# Ranking antibody Fv variants against a TusD homolog

The target was the sulfurtransferase TusD homolog from Haemophilus influenzae.

Target sequence: MRYVIAVKSPIYGKQGAFLAYQFAESLIKKEHEISQIFFFQDGVSNGNALVYPANDEVNLQKHWQMFSITYNVPLHLCVAASQRRGVVDNLTTPTTAHYNLAEGFTIAGLGEFIAASLNADRVITL

Starting Fv, with heavy (HC) and light (LC) chains each numbered sequentially: VH: QVQLVQSGAEVKKPGASVKVSCKAFGYTFTGYTIHWVRQAPGQGLEWVGWINPHVGYKRYAQKFQGRVTMTRDTSISTAYMELSRLRSDDTAVYYCARGNIGLGMALDSWGQGTMVTVSS VL: DIQMTQSPSSVSASVGDRVTIACQASQYVSSYLNWYQQRPGKAPQLLIYKASTLQSGVPSRFSGSGSGTDFTLTINSLQPEDFATYYCQQSYGSKYTFGGGTKLEIK

The two are predicted to dock like this:
Amino acid sequence: MRYVIAVKSPIYGKQGAFLAYQFAESLIKKEHEISQIFFFQDGVSNGNALVYPANDEVNLQKHWQMFSITYNVPLHLCVAASQRRGVVDNLTTPTTAHYNLAEGFTIAGLGEFIAASLNADRVITL
Amino acid sequence: QVQLVQSGAEVKKPGASVKVSCKAFGYTFTGYTIHWVRQAPGQGLEWVGWINPHVGYKRYAQKFQGRVTMTRDTSISTAYMELSRLRSDDTAVYYCARGNIGLGMALDSWGQGTMVTVSS
Amino acid sequence: DIQMTQSPSSVSASVGDRVTIACQASQYVSSYLNWYQQRPGKAPQLLIYKASTLQSGVPSRFSGSGSGTDFTLTINSLQPEDFATYYCQQSYGSKYTFGGGTKLEIK
């Protein structure tokens, strides 16, 4: 089946994003497809290159990046949530010299997520 | 500079197997995917499959499932595609190409191609 | 699987003309649609990725547009070196597919 996974949990300090990552890996192991991972609300911190794990936390951002490369799964950050929370790239905020969008992540609109969801068999929010 | 260098032309009989190599230069091999794309004489491009060199995860086009095997050797930055039970309509140029996550997984660098001829 | 339908299959045009090539996906592919140029006897080269972004070194006379299922490659002010075959290709699914190609012939 084809899935879209929406992640609202922040990258660190809560378990929701880590559980979303584990669920995504389990889907791939069971030979399902994931058309994208969509990060919204506090979940946009998963794509913020300036957010670091504590010493006892997994580097989840690196796990997302390797997951995306390994399985060819896009990582999309909601544009509105990113703007509100200070996650910036050089395409949607061209006036700043300092970009903190992590490599492998793309800022995308809610309309793109809705279209992807309408073309999927399942949409899971974590 | 990024470069993909492929093994030389092959002539095979029907029923045999062929293994084409693709050696990568100028970038971190395990950070990008390697795709195989073929082109029969006078025809369009046909995607065969891809491999992630880091963990060896792979996907094949349905048409080739069961006949193609993609592998890699990370110690020499080399990807391989093996096609078995060859038929005359497998005659084609076989390209390797690099998939780049930063470019929406587009194929941003291509090998020179390897001609595989299958004839009686 | 996601099928890509490319039109026209060939086109003849003169230097300086504007040429438009269409590509249609059988399923939603977001903006994960790429365009390649293949000159006779050469490997393909990436022209445009993510529907509309030019690859480094590609002349600005090339442009791409579209999202979802309908995509267009446009060449403004056609040059002699643009004689080639052009392919669209989706990179949204776990399995990639190419369009059938458009051969551009210079009158």

Every structure and binding outcome here was computed, and nothing was measured.

## LC Y32->M + S91->H + G93->H

LC Y32 in CDR-L1 lay against target P74 and H76 and hydrogen-bonded to the histidine, while LC S91 and G93 in CDR-L3 had no consistent partner. The combination was likely very detrimental to binding relative to the starting design, which remained the current lead. No reliable pose emerged. Losing the aromatic contact or crowding CDR-L3 could each have been responsible.

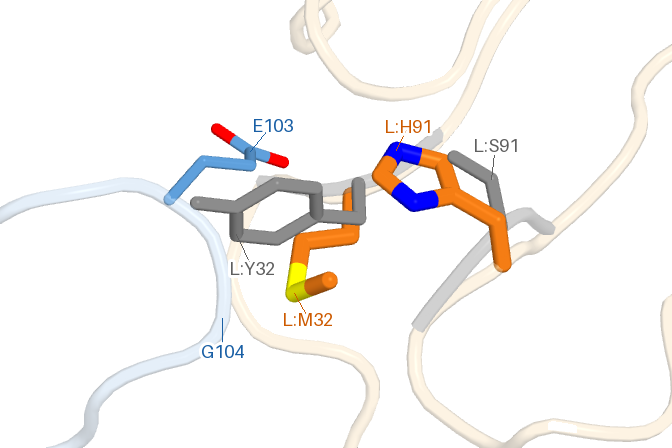
LC Y32->M + S91->H near target E103 and G104, with the old binder overlaid on the new pose (old side chains gray, new orange, target blue). These views use one predicted model apiece and draw its polar contacts as dashes; the discussion ignores those that don't recur across predictions.

## LC Y92->T

LC Y92 in CDR-L3 rested against target S35. Modeling suggested that the binder lost affinity with this substitution, and it was dropped. Threonine only grazed target R2 and S35. New backbone hydrogen bonds formed elsewhere, but LC Y28 lost its bond to the target E112 backbone. The large ring probably helped seat the light chain.

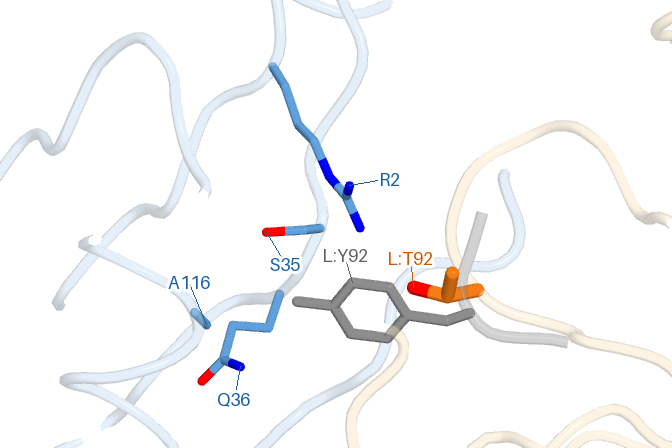
LC Y92->T beside target R2, S35, Q36 and A116.

## HC M105->F + LC S30->D

HC M105 in CDR-H3 contacted target N72, and LC S30 in CDR-L1 hydrogen-bonded to target E112. The call for this pair was that predicted binding went sharply down, so neither was kept. The Fv could not be placed with confidence, leaving no contacts to explain the loss or assign it to either substitution.

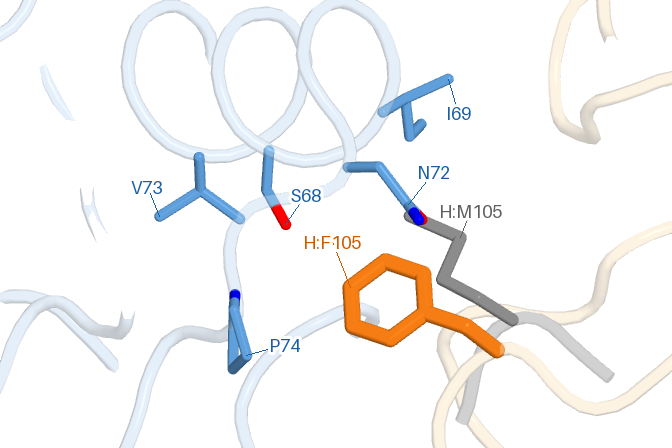
HC M105->F near target S68, I69, N72, V73 and P74.

## LC Y28->Q + K50->Q

LC Y28 in CDR-L1 hydrogen-bonded to the side chain and backbone of target E112 and covered target helix residues A115, A116 and N119. LC K50 in CDR-L2 bonded to target T106. The computed outcome was a large loss of binding, and the current lead stood. There was no dependable pose. Stripping the ring from the helix was a plausible cause, though the pair did not isolate it.

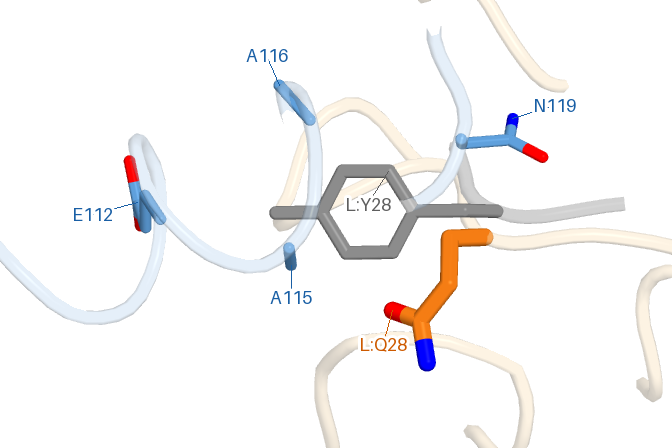
LC Y28->Q facing target E112, A115, A116 and N119.

## HC V55->L + I101->S

HC V55 in CDR-H2 brushed target T70, and HC I101 in CDR-H3 nestled against target S68, I69 and G104. With both substitutions in place, predicted binding was far weaker than for the current lead, and they were discarded. The model found no convincing pose. Serine may have been too small and polar for that patch, although a cost from the leucine could not be excluded.

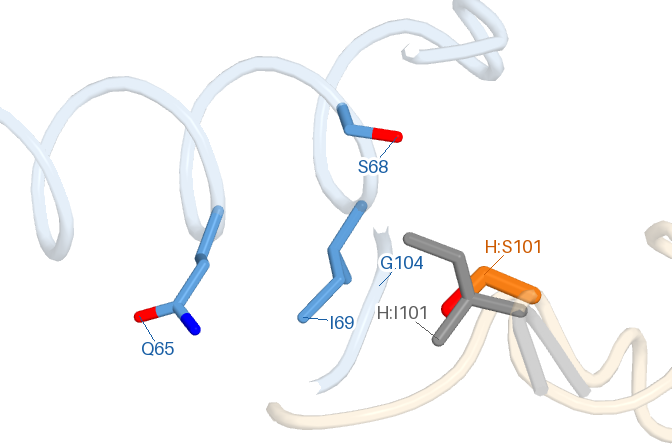
HC I101->S among target Q65, S68, I69 and G104.

## HC M105->F

This variant replaced only the CDR-H3 methionine that touched target N72. It was expected to improve binding and became the current lead. Phenylalanine reached across target N72, V73 and P74, probably because its flat ring covered this loop better than a flexible methionine. The earlier paired loss therefore seemed to involve LC S30->D, at least in that background.

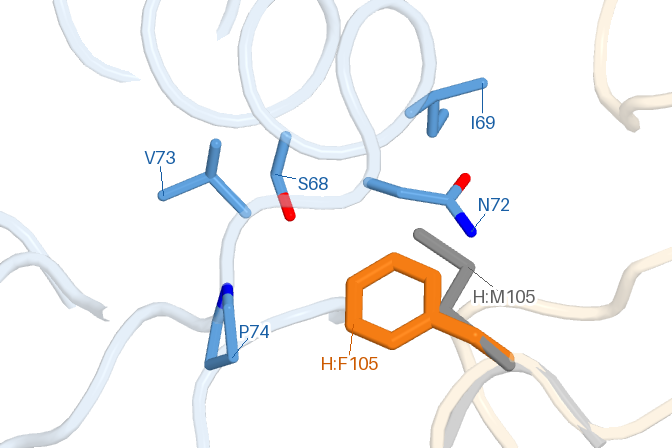
HC M105->F alongside target N72, V73 and P74.

## HC T33->N + HC I101->L + LC S91->G

HC T33 in CDR-H1 made glancing contact with target I69 and N72, HC I101 sat on target S68, I69 and G104, and LC S91 had no regular partner. The trio was likely highly beneficial for binding and took over as the current lead.

HC N33 hydrogen-bonded to target N72 and the target I69 backbone. HC L101 kept the same neighbors as isoleucine, and LC G91 just reached target N72. The asparagine amide, which can both donate and accept hydrogen bonds, offered the clearest explanation, but it was never tested alone.

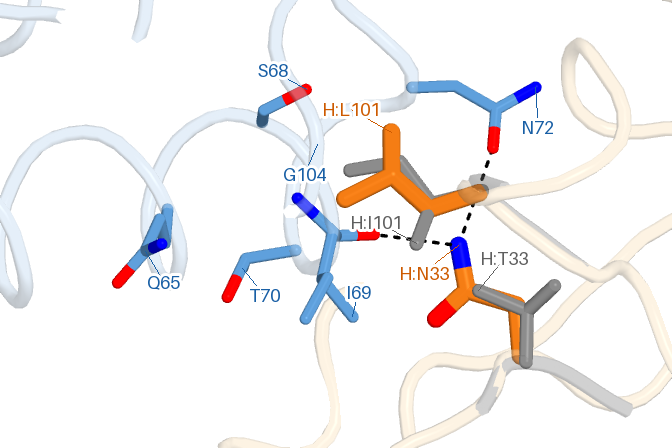
HC T33->N + I101->L with target S68, I69, T70, N72 and G104.

## LC G91->S

This reversion replaced the CDR-L3 glycine that skimmed target N72. Modeling suggested that the binder retained its affinity, and the current lead kept glycine. Serine made no lasting target contact, which implied that the preceding gain came mainly from one or both HC substitutions.

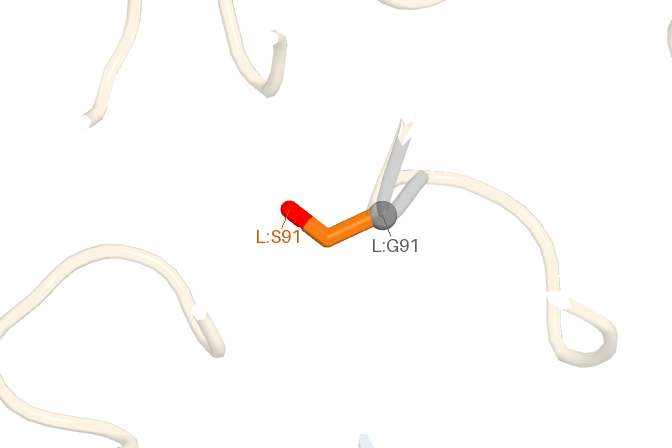
LC G91->S, with no target residue close enough to draw.

## HC G31->D + HC L107->F + LC Y92->F

HC G31 in CDR-H1 lightly touched target I69, while HC L107 in CDR-H3 had no stable target contact. LC Y92 leaned on target S35 and by now also hydrogen-bonded to target Q36. The prediction was that binding went steeply down, so the variant was set aside.

LC F92 still met target S35 but lacked the hydroxyl for the hydrogen bond, and neither HC position gained a partner. Despite some new contacts elsewhere, HC W50 came off target T70 and Y71, and HC R59 lost a salt bridge to target E33. This suggested a wider shift that could not be pinned on one substitution.

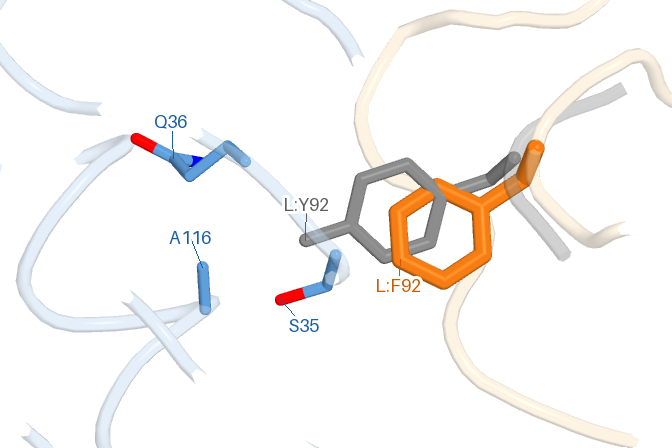
LC Y92->F next to target S35, Q36 and A116.

## LC Y28->N

LC Y28 bonded to target E112 and spanned target A115, A116 and N119. The modeled outcome of shortening it was a loss of binding, so tyrosine stayed. Asparagine retained only the contact with target A115. Apparently a small amide could not match both the ring's surface and the hydroxyl's reach.

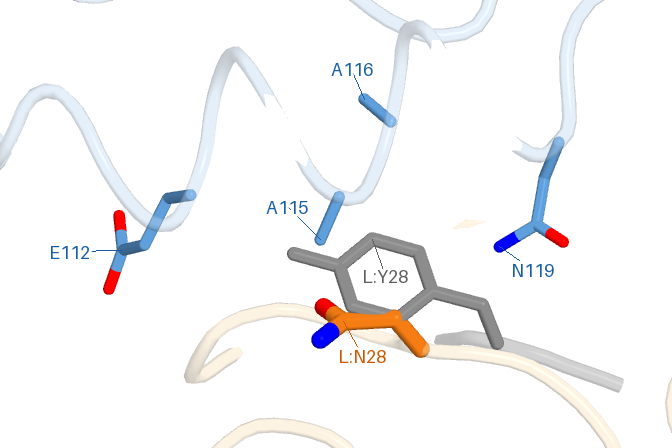
LC Y28->N opposite target E112, A115, A116 and N119.

## HC V55->Q + LC Y28->N + LC Y96->T

HC V55 grazed target T70, LC Y28 lay along the target helix from E112 to N119, and LC Y96 in CDR-L3 hydrogen-bonded to target N72. With these substitutions in place, computed binding was much weaker than for the current lead, and none was adopted. No trustworthy pose resulted. The drop exceeded that for LC Y28->N alone, possibly because threonine was too short to reach target N72.

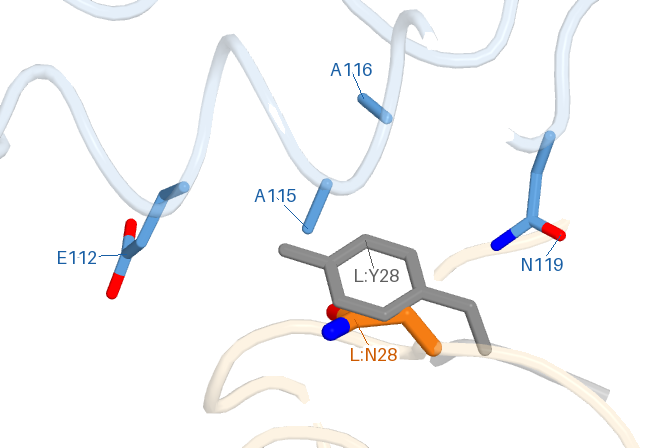
LC Y28->N shown with target E112, A115, A116 and N119.

## HC L101->V + LC S30->D

HC L101 contacted target S68, I69 and G104, and LC S30 bonded to target E112. The pair was expected to leave binding about as it was and was not carried forward.

Valine kept only target I69, while aspartate put a negative charge near target E112. LC S94 gained packing against target E33, but hydrogen bonds from LC Q27 to target R2 and LC Y28 to the target E112 side chain disappeared. These contacts did not explain the neutral result, or why LC S30->D was tolerated in this background.

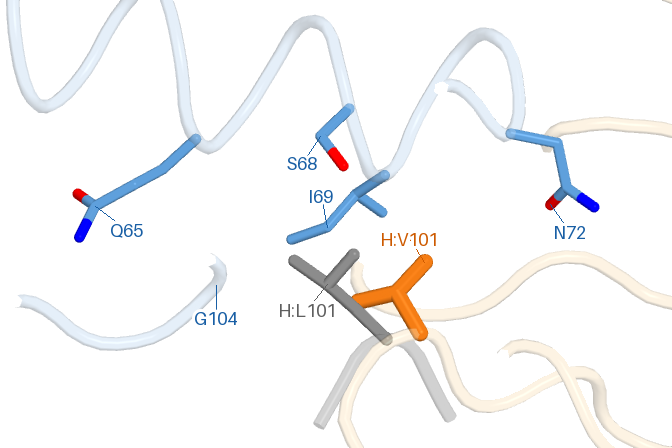
HC L101->V amid target Q65, S68, I69, N72 and G104.

## HC Y32->H + G102->Q

HC Y32 in CDR-H1 had marginal contact with target I69, and HC G102 in CDR-H3 had no persistent partner. The pair was likely slightly beneficial for binding and became the current lead. Histidine remained peripheral, whereas glutamine hydrogen-bonded to target E103. That added reach may have supplied the small gain, but the substitutions were not separated.

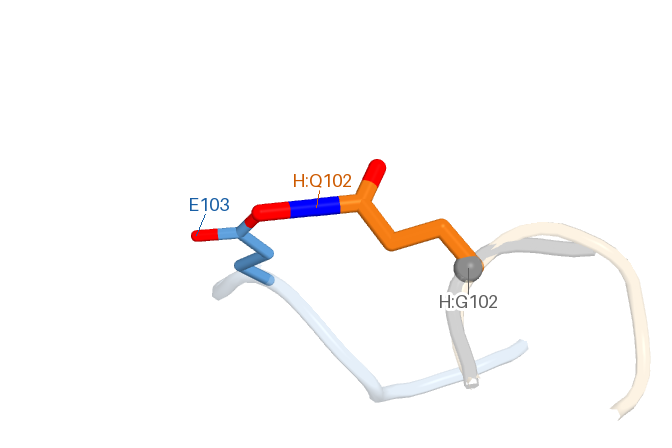
HC G102->Q beside target E103.

## HC N52->W + F105->L

HC N52 in CDR-H2 sat against target T70, and HC F105 covered target N72, V73 and P74. Modeling suggested that the binder lost a great deal of affinity, so both original residues stayed. Its placement became uncertain. Tryptophan may have been too bulky, leucine may have covered the loop poorly, or both.

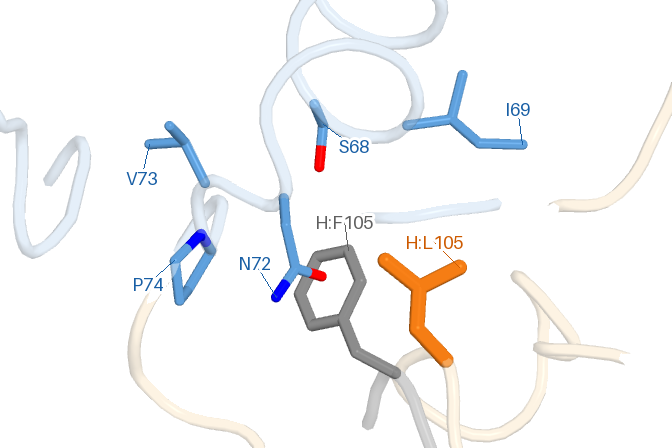
HC F105->L near target S68, I69, N72, V73 and P74.

## LC K50->Q

LC K50 hydrogen-bonded to T106 on a target strand. The call for this substitution was that predicted binding stayed flat, and lysine was retained. Glutamine scarcely reached target T106, and other contacts were gained and lost across the interface. The lysine's bond thus seemed dispensable here, pointing toward LC Y28->Q as the main liability in the earlier pair.

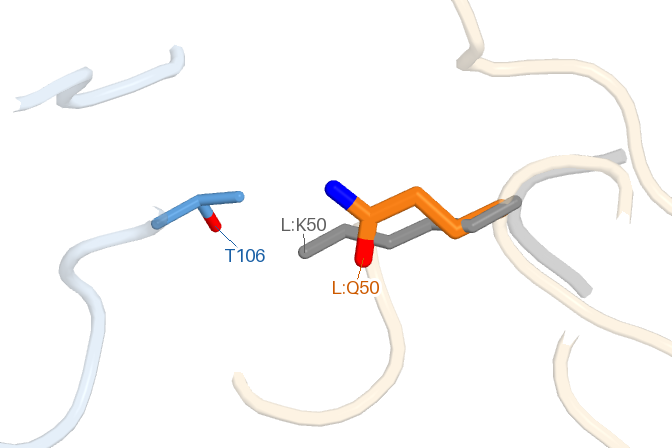
LC K50->Q next to target T106.

## The final design and what the predictions favor

The best design came from the HC Y32->H + G102->Q variant and was predicted to bind far better than the start. Altogether it carried HC Y32->H + T33->N + I101->L + G102->Q + M105->F, along with LC S91->G.

Final sequence: VH: QVQLVQSGAEVKKPGASVKVSCKAFGYTFTGHNIHWVRQAPGQGLEWVGWINPHVGYKRYAQKFQGRVTMTRDTSISTAYMELSRLRSDDTAVYYCARGNLQLGFALDSWGQGTMVTVSS VL: DIQMTQSPSSVSASVGDRVTIACQASQYVSSYLNWYQQRPGKAPQLLIYKASTLQSGVPSRFSGSGSGTDFTLTINSLQPEDFATYYCQQGYGSKYTFGGGTKLEIK

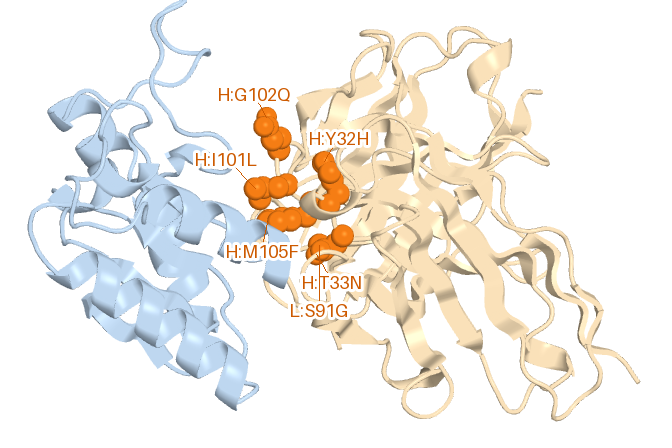
The final complex, with the target pale blue, the binder pale orange and side chains that differ from the start as orange spheres.

On the heavy chain, the predictions favor an aromatic ring at HC 105 over the target N72 to P74 loop. They also favor asparagine at HC 33, bonding to target I69 and N72, together with an aliphatic side chain such as leucine at HC 101. Glutamine at HC 102 may add a little through target E103. HC W50 and Y57 provide aromatic packing around target Y71, though neither was varied.

On the light chain, they favor tyrosine at LC 28 along the target E112 to N119 helix and at LC 92 by target S35 and Q36. Tyrosines at LC 32 and 96 also look worth keeping, on weaker evidence from combined substitutions. LC 50 accepts lysine or glutamine, and LC 91 glycine or serine.

The models argue most clearly against shrinking the interface tyrosines. Serine at HC 101 and tryptophan at HC 52 are suspect, although each appeared only in a pair. Aspartate at LC 30, beside target E112, is a risk whose predicted cost depends on the rest of the sequence.